Side-chain swaps in a nanobody against a Lonsdalea YdgH/BhsA/McbA-like protein

The nanobody covered a surface built mostly from β-strands of the target, a YdgH/BhsA/McbA-like domain-containing protein from Lonsdalea. Aromatic and aliphatic side chains lay there among several charged ones. All structures and effects on binding described here were computed rather than measured, and may be mistaken.

Target sequence: MAIFSCSLLLSACGLNAPEPAPPPGQHAIEINRQQSLSVDRIDTLSVIVRGSPDDADREVLRLANLRGAQYYRIVSRTESEKLNPGVWRAFAVLYRQPAAQRP

Starting nanobody sequence: DVQLVESGGGLVQPGGSLRLSCAYSGSTSSIAAMDWYRQAPGKERELVAGIVIAFVGGADSTNYADSVKGRFTISRDSAKNTVYLQMNSLKPEDTAVYYCNAYAIEDDELYKYWGQGTQVTVSS

Predicted structure:
């Protein structure tokens, strides 16, 4: 009767449950598509920067933090379709924890 | 789903000016960036100018092909759902069909949408 304390685990075994997003930190955290399935989309953004792909990533992170996002996923990052070398464009989706999971 | 309609093309003399408009409609809140491309006969379509549609603390960012820098200006009027391309000091080599393009993020995926194009002809 009280064997139910056996901590059944069904959801983890019976479904290909997406990997959860990591705990939130001081700054927005880059996540992949699987992790994004456990969090709420709040906005999108795109950037164009001159420099390197790291410059595009830094600008995405800056804007994600400015909008109060806890997570972001870069959907596309390309050197501006190779027509303008040294110019990088990135597109990102912004997320936060569902209200039920926030402390 | 985004619809784009270009206008403002025409025939103009070298050194002249035109202003292209791209009216966008449909799922406009999903649009993350808009670009102008052009294609001359027998050539590949090329990026002319792009604009990032963003409201988070940053200004809209713009980008230009080297061949049009200083002559063309992309701008946006969000109240009219329209992106413009102001083209000054036009040259015969600017002759092309000009296309508006939008990048939209729908269901966490990036989609491209294209307008029908508008012809720009620079000729004596």
């Amino acid at each position: 009767m009280a064997i139910f304390s056996c901590s059944l685990l069904l959801s983890a075994c019976g479904l290909n449950a997406p990997e959860p997003a990591p705990p939130p930190g001081q700054h927005a955290i880059e996540i992949n598509r699987q992790q994004s399935l456990s969090v709420d989309r709040i906005d999108t953004l795109s950037v164009i920067v001159r420099g390197s792909p790291d410059d595009a990533d830094r600008e995405v992170l800056r804007l994600a933090n400015l909008r109060g996002a806890q997570y972001y996923r870069i959907v596309s990052r390309t050197e501006s379709e190779k027509l303008n070398p040294g110019v990088w464009r990135a597109f990102a989706v912004l997320y936060r924890q569902p209200a039920a999971q926030r402390p | 789903d985004v619809q784009l309609v270009e206008s403002g093309g025409g025939l103009v003399q070298p050194g002249g000016s035109l202003r292209l408009s791209c009216a966008y409609s449909g799922s406009t809140s999903s649009i993350a960036a808009m670009d102008w491309y052009r294609q001359a006969p027998g050539k590949e379509r090329e990026l002319v100018a792009g604009i990032v549609i963003a409201f988070v603390g940053g200004a809209d960012s713009t980008n230009y092909a080297d061949s049009v820098k200083g002559r063309f200006t992309i701008s946006r009027d969000s109240a009219k759902n329209t992106v413009y391309l102001q083209m000054n000091s036009l040259k015969p080599e600017d002759t092309a069909v000009y296309y508006c393009n939008a990048y939209a993020i729908e269901d966490d995926e990036l989609y491209k949408y294209w307008g029908q194009g508008t012809q720009v002809t620079v000729s004596s």

Residues are numbered sequentially along each chain, without an antibody numbering scheme. In the starting model, the binder's A32, A33, Y103 and L110 gathered around target F91, while its V52 lay against target S46, V47 and I48. Binder D35, D108, E109 and K112 formed salt bridges with target R89, R41, R33 and E81, respectively. Each step applied swaps to the template, the best design up to that point, and was judged against it.

Step 1. Swapping Y to F at position 103 and L to I at position 110, both in the binder's CDR3, was predicted to be tolerated, with little net change. Both new side chains still packed against target F91, and I110 also reached target S76. Elsewhere, binder F55 met target L66. Keeping a ring at one position and a branched hydrocarbon at the other probably preserved the fit. The template stayed as it was.

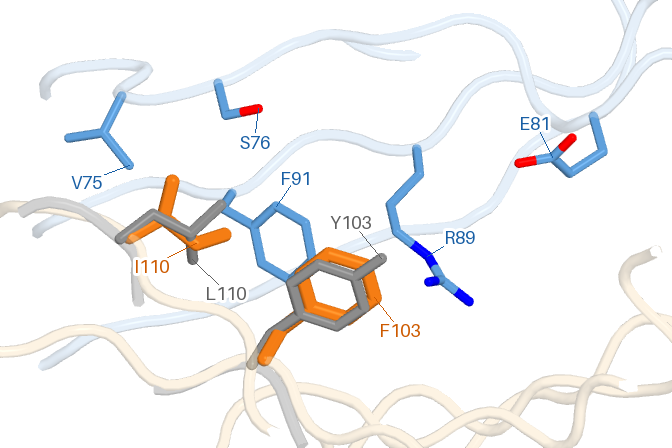
Y to F at position 103 and L to I at position 110 near target S76 and F91, with old side chains gray, new ones orange and target residues blue. In every panel, a dashed line is a polar contact in that particular model; only those that persist from model to model count as bonds in the text.

Step 2. L to Q at position 110 was predicted to be severely damaging. The leucine had rested on target F91, but the variant could not be placed reliably on the target. A polar amide may be a poor substitute for hydrocarbon against that ring. The swap was dropped.

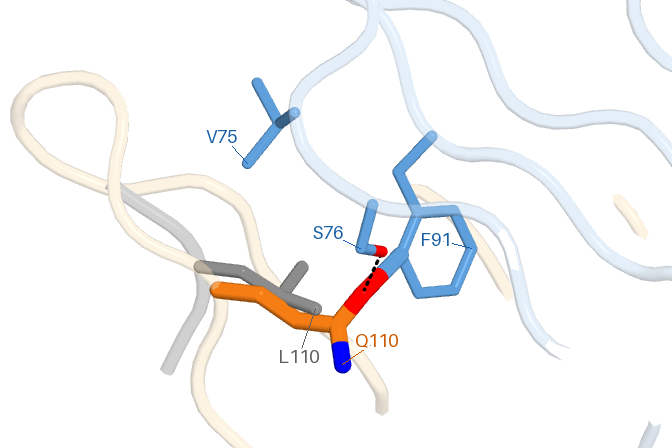
L to Q at position 110, with target V75, S76 and F91.

Step 3. Together, G to E at position 58 in CDR2 and L to P at position 110 were predicted to be damaging, and neither was kept. The glycine had made no lasting contact, and the glutamate only grazed target L66. Proline packed against target V75 in place of F91, while binder E109 gained a salt bridge to target R73. Losing the F91 contact was a plausible cause, though the two swaps were not separated.

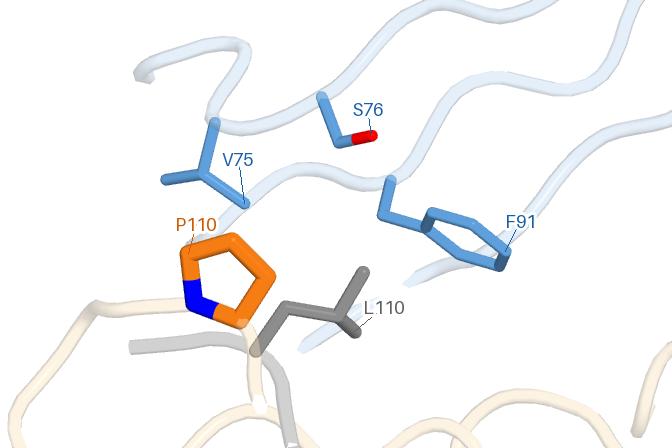
L to P at position 110 beside target V75, S76 and F91.

Step 4. The prediction for L to R at position 110 was strongly damaging, so the template stood. No dependable binding pose emerged to replace leucine's packing on target F91. Arginine's long, charged side chain may have suited neither this nonpolar spot nor a surface already rich in arginines.

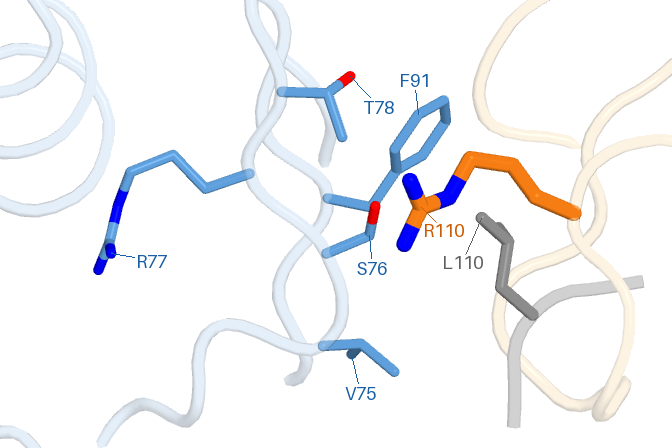
L to R at position 110, overlaid on the earlier design's pose near target V75, S76, R77, T78 and F91.

Step 5. D to G at position 35 in CDR1, combined with L to F at position 110, was predicted to be damaging and was discarded. Glycine removed the carboxylate that had paired with target R89, and phenylalanine brought a larger, stiffer group to the site beside target F91. The pose was uncertain, and either swap could have been responsible.

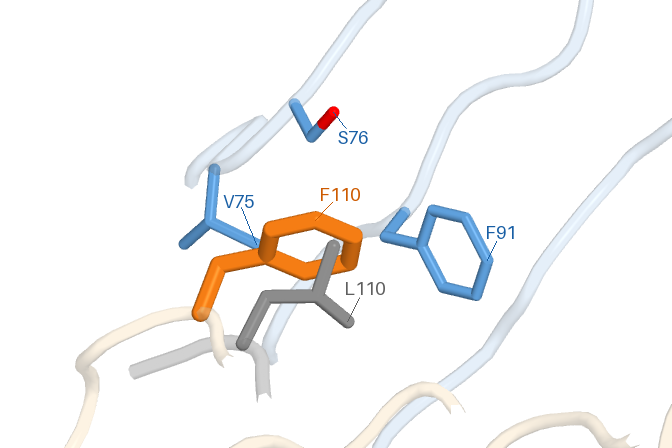
L to F at position 110, shown with target V75, S76 and F91.

Step 6. I to L at position 105 in CDR3 was predicted to be tolerated, leaving the design about level and the template unchanged. Isoleucine had packed on target T44 and V93 and made a backbone hydrogen bond to target R41. Leucine kept only T44 of these but added target V75 and F91, while binder Y37 met target E81. One set of contacts apparently compensated for the other.

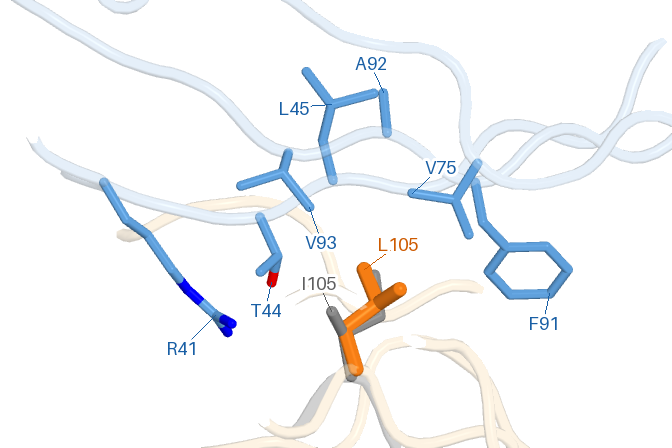
I to L at position 105 among target R41, T44, V75, F91 and V93.

Step 7. Swapping L to T at position 110 was predicted to be damaging and was not adopted. The variant's placement was too uncertain to assign contacts. Threonine branches like isoleucine but is smaller and carries a hydroxyl, so it probably offered target F91 too little nonpolar surface.

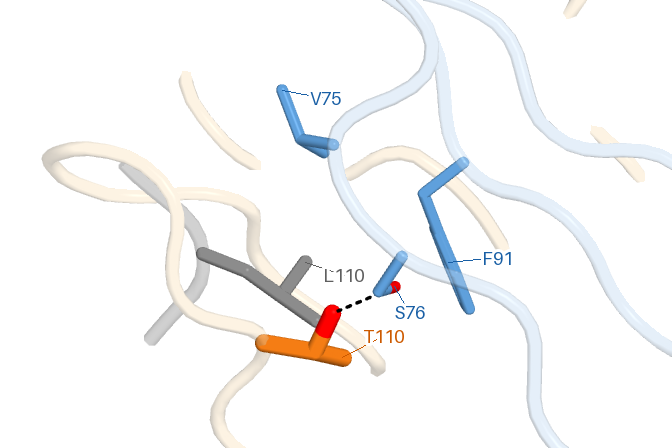
L to T at position 110 near target V75, S76 and F91.

Step 8. D to W at position 35 with K to Y at position 112 in CDR3 was predicted to be highly damaging. The original residues had formed salt bridges with target R89 and E81, which neither aromatic replacement could do. No reliable pose remained, so lost charge could not be distinguished from added bulk, or one swap from the other. Both were dropped.

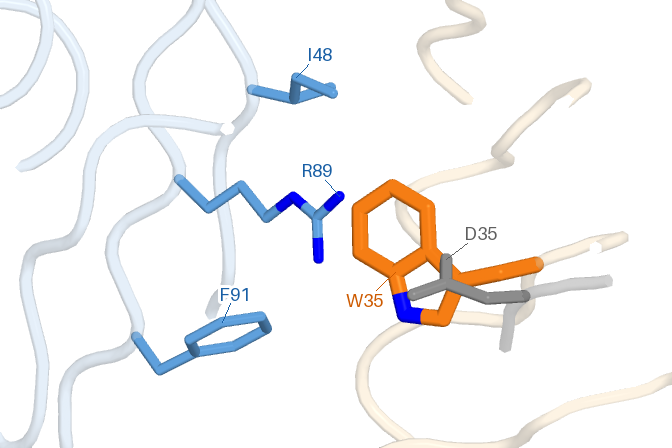
D to W at position 35, with target I48, R89 and F91.

Step 9. A to L at position 33 in CDR1 and I to G at position 105 were jointly predicted to be very damaging, and the template was retained. The small alanine had touched target F91, and the isoleucine had covered target T44 and V93. The variant found no convincing pose. Crowding at the first site, a gap at the second, or both could explain this.

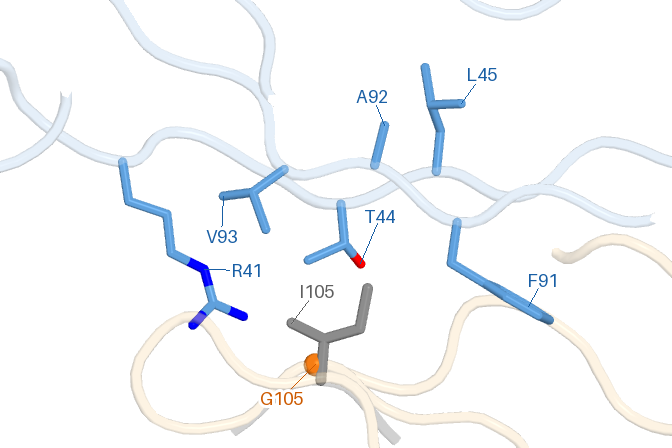
I to G at position 105 beside target R41, T44, F91 and V93.

Step 10. L to E at position 110 was predicted to be severely damaging and was set aside. Where leucine had packed on target F91, no contacts could be assigned with confidence. Both charges had now fared badly here, as had a neutral amide, suggesting that the site needed nonpolar packing whatever charges lay nearby.

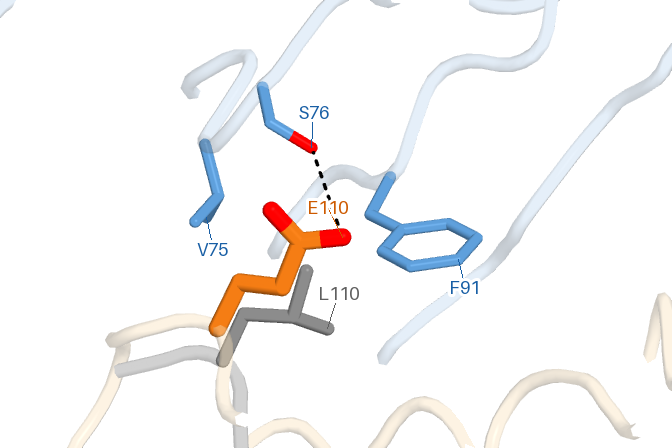
L to E at position 110 next to target V75, S76 and F91.

Step 11. A damaging effect was predicted for A to V at position 33, so alanine stayed. Both side chains packed against target F91, and the contacts alone did not explain the loss. Space may have been too tight for valine's branch, which would also fit the result of the earlier pair containing leucine here.

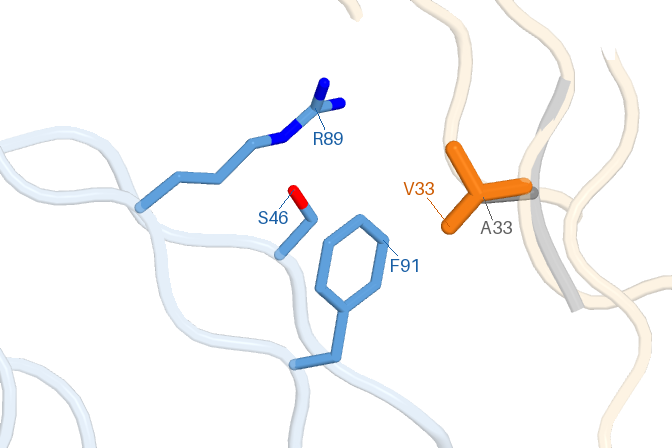
A to V at position 33 near target S46, R89 and F91, with the old binder overlaid on the new pose.

Step 12. E to T at position 109 in CDR3 was predicted to be tolerated, with no clear gain or loss, and was not carried forward. The salt bridge to target R33 disappeared, and threonine found no stable partner. Meanwhile, binder D108 exchanged its backbone hydrogen bond to target R73 for a salt bridge. The R33 pairing therefore seemed dispensable, or at least replaceable.

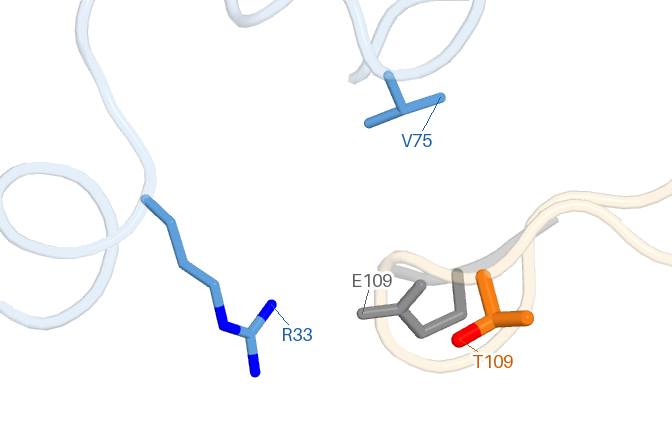
E to T at position 109, with target R33 and V75.

Step 13. D to R at position 35 plus G to R at position 50 in CDR2 was predicted to be strongly damaging. The aspartate had paired with target R89, which the glycine had only brushed. Two arginines there could have caused repulsion and crowding, although the variant gave no trustworthy pose in which to check this. Neither swap was kept.

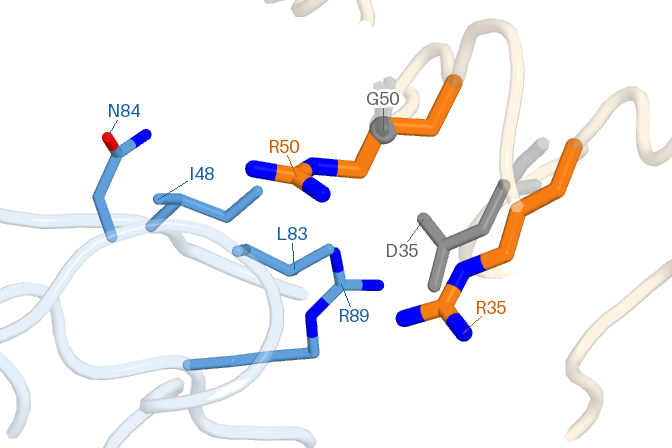
D to R at position 35 and G to R at position 50 near target I48, L83, N84 and R89.

Step 14. For I to D at position 105, the predicted effect was highly damaging, and isoleucine remained. Its packing on target T44 and V93 gave way to an uncertain pose. Since leucine had been tolerated, the likely problem was a short, charged side chain on a largely nonpolar patch, even with target R41 close by.

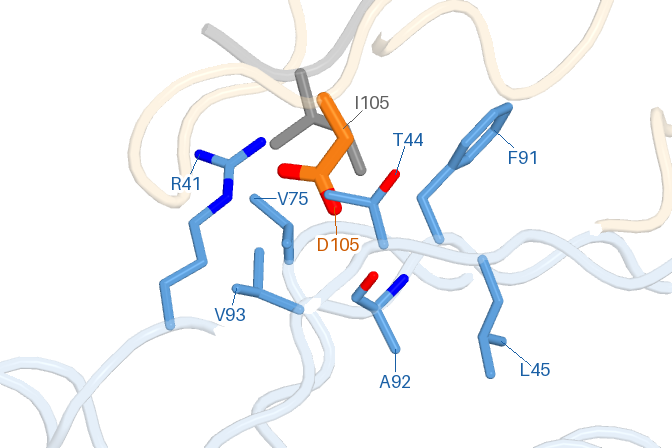
I to D at position 105, overlaid on the earlier design's pose among target R41, T44, V75, F91 and V93.

Step 15. F to N at position 55 in CDR2 was predicted to be advantageous. The phenylalanine had made only a glancing contact with target R67, whereas asparagine formed a hydrogen bond to the backbone of target T44. A small amide can pair with exposed backbone groups on a strand, and probably served better than a poorly buried ring. This variant became the template.

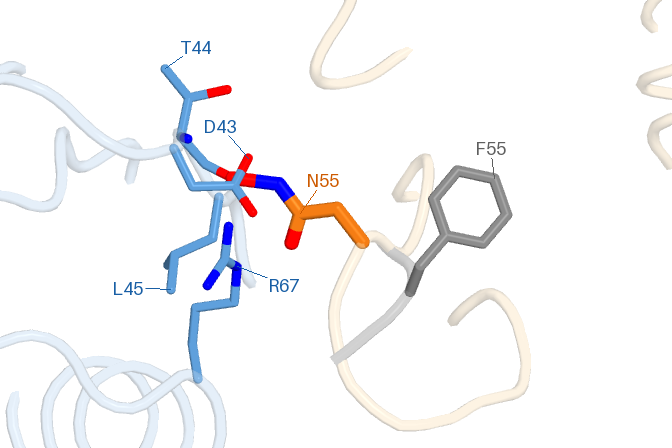
F to N at position 55 beside target D43, T44, L45 and R67.

Step 16. N to G at position 55 with D to S at position 108 in CDR3 was predicted to be very damaging, so N55 and D108 were retained. Glycine lost the hydrogen bond to target T44. Serine kept the backbone hydrogen bond to target R73 but lost aspartate's salt bridge to R41, packing on V93 and hydrogen bond to Y95. Binder V52 and V56 also left target V47 and L66, respectively. The cost could not be divided between the swaps.

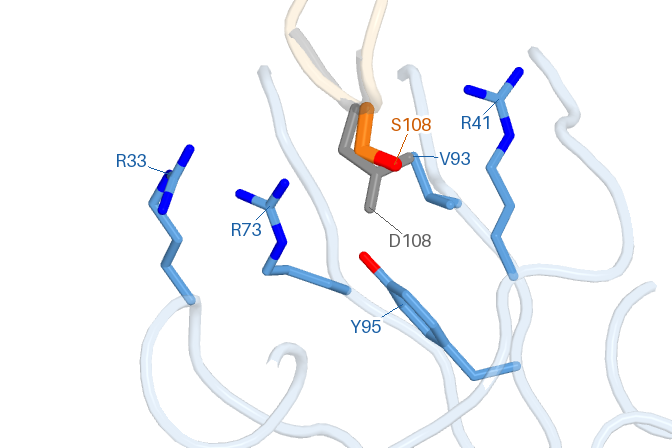
D to S at position 108 among target R41, R73, V93 and Y95.

Step 17. A to M at position 32 in CDR1, together with A to G at position 54 in CDR2, was predicted to be advantageous, and both joined N55 in the template. Methionine lost alanine's backbone hydrogen bond to target S46 but extended the packing from target F91 to T44 and L45. Position 54 had no steady contact before or after. Binder I53 and N55 gained backbone-mediated hydrogen bonds to target S46, binder V52 traded target S46 and V47 for R89, and binder V56 left target L66. Methionine's reach, glycine's flexibility or both may have helped the loops settle.

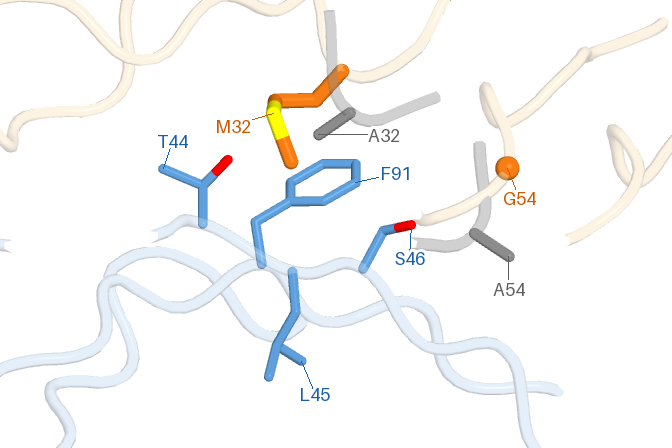
A to M at position 32 and A to G at position 54, with target T44, L45, S46 and F91.

Step 18. M to K at position 32 and E to R at position 109 were together predicted to be severely damaging, and both were dropped. Lysine still packed on target T44 and F91 and made hydrogen bonds to T44 and S46, but lost L45. Arginine gave up the template's salt bridges to target R33 and R73 and scarcely reached V75. Binder I53 and N55 each lost a hydrogen bond to target S46, and new contacts elsewhere, including those to target K82 and L83, did not compensate. Extra positive charge on this basic surface was a plausible cause, though neither swap was tested alone.

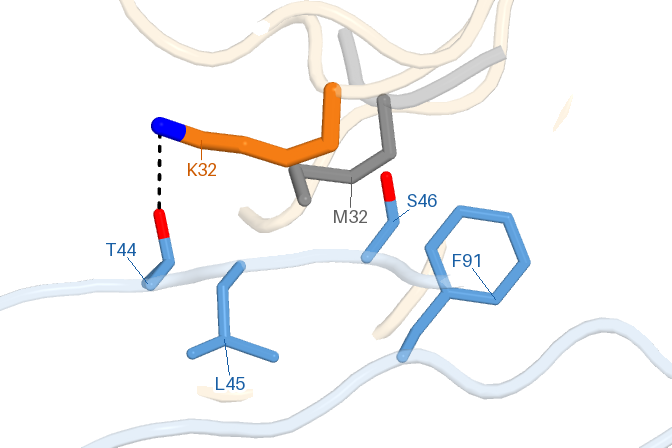
M to K at position 32 near target T44, L45, S46 and F91.

The best design overall came from step 17 and carried A to M at position 32, A to G at position 54 and F to N at position 55. It was predicted to bind far better than the starting nanobody, with moderate confidence in the modelled interface.

Final nanobody sequence: DVQLVESGGGLVQPGGSLRLSCAYSGSTSSIMAMDWYRQAPGKERELVAGIVIGNVGGADSTNYADSVKGRFTISRDSAKNTVYLQMNSLKPEDTAVYYCNAYAIEDDELYKYWGQGTQVTVSS

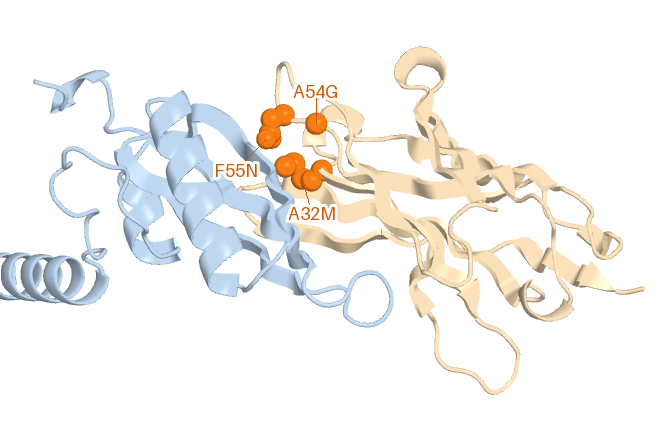
The whole final complex, with the target pale blue, the binder pale orange and side chains that differ from the start as orange spheres.

The predictions favored a nonpolar core around target F91, V75 and V93. On the binder, that meant leucine or isoleucine at positions 105 and 110 and a small alanine at position 33. Along the target strand from T44 to S46, they favored an asparagine at binder position 55 for hydrogen bonding, and methionine at position 32 together with glycine at position 54.

Around this core, the preferred design met the target's arginines with acids: binder D35 faced R89, and binder D108 faced R41 while also bonding to Y95. Support for these two was indirect, since each was changed only alongside another swap, and binder E109 could give way to threonine at little predicted cost. The predictions argued against polar or charged side chains at binder position 110, an acid at 105, extra bulk at 33, and combinations that put positive charge opposite the target's arginines.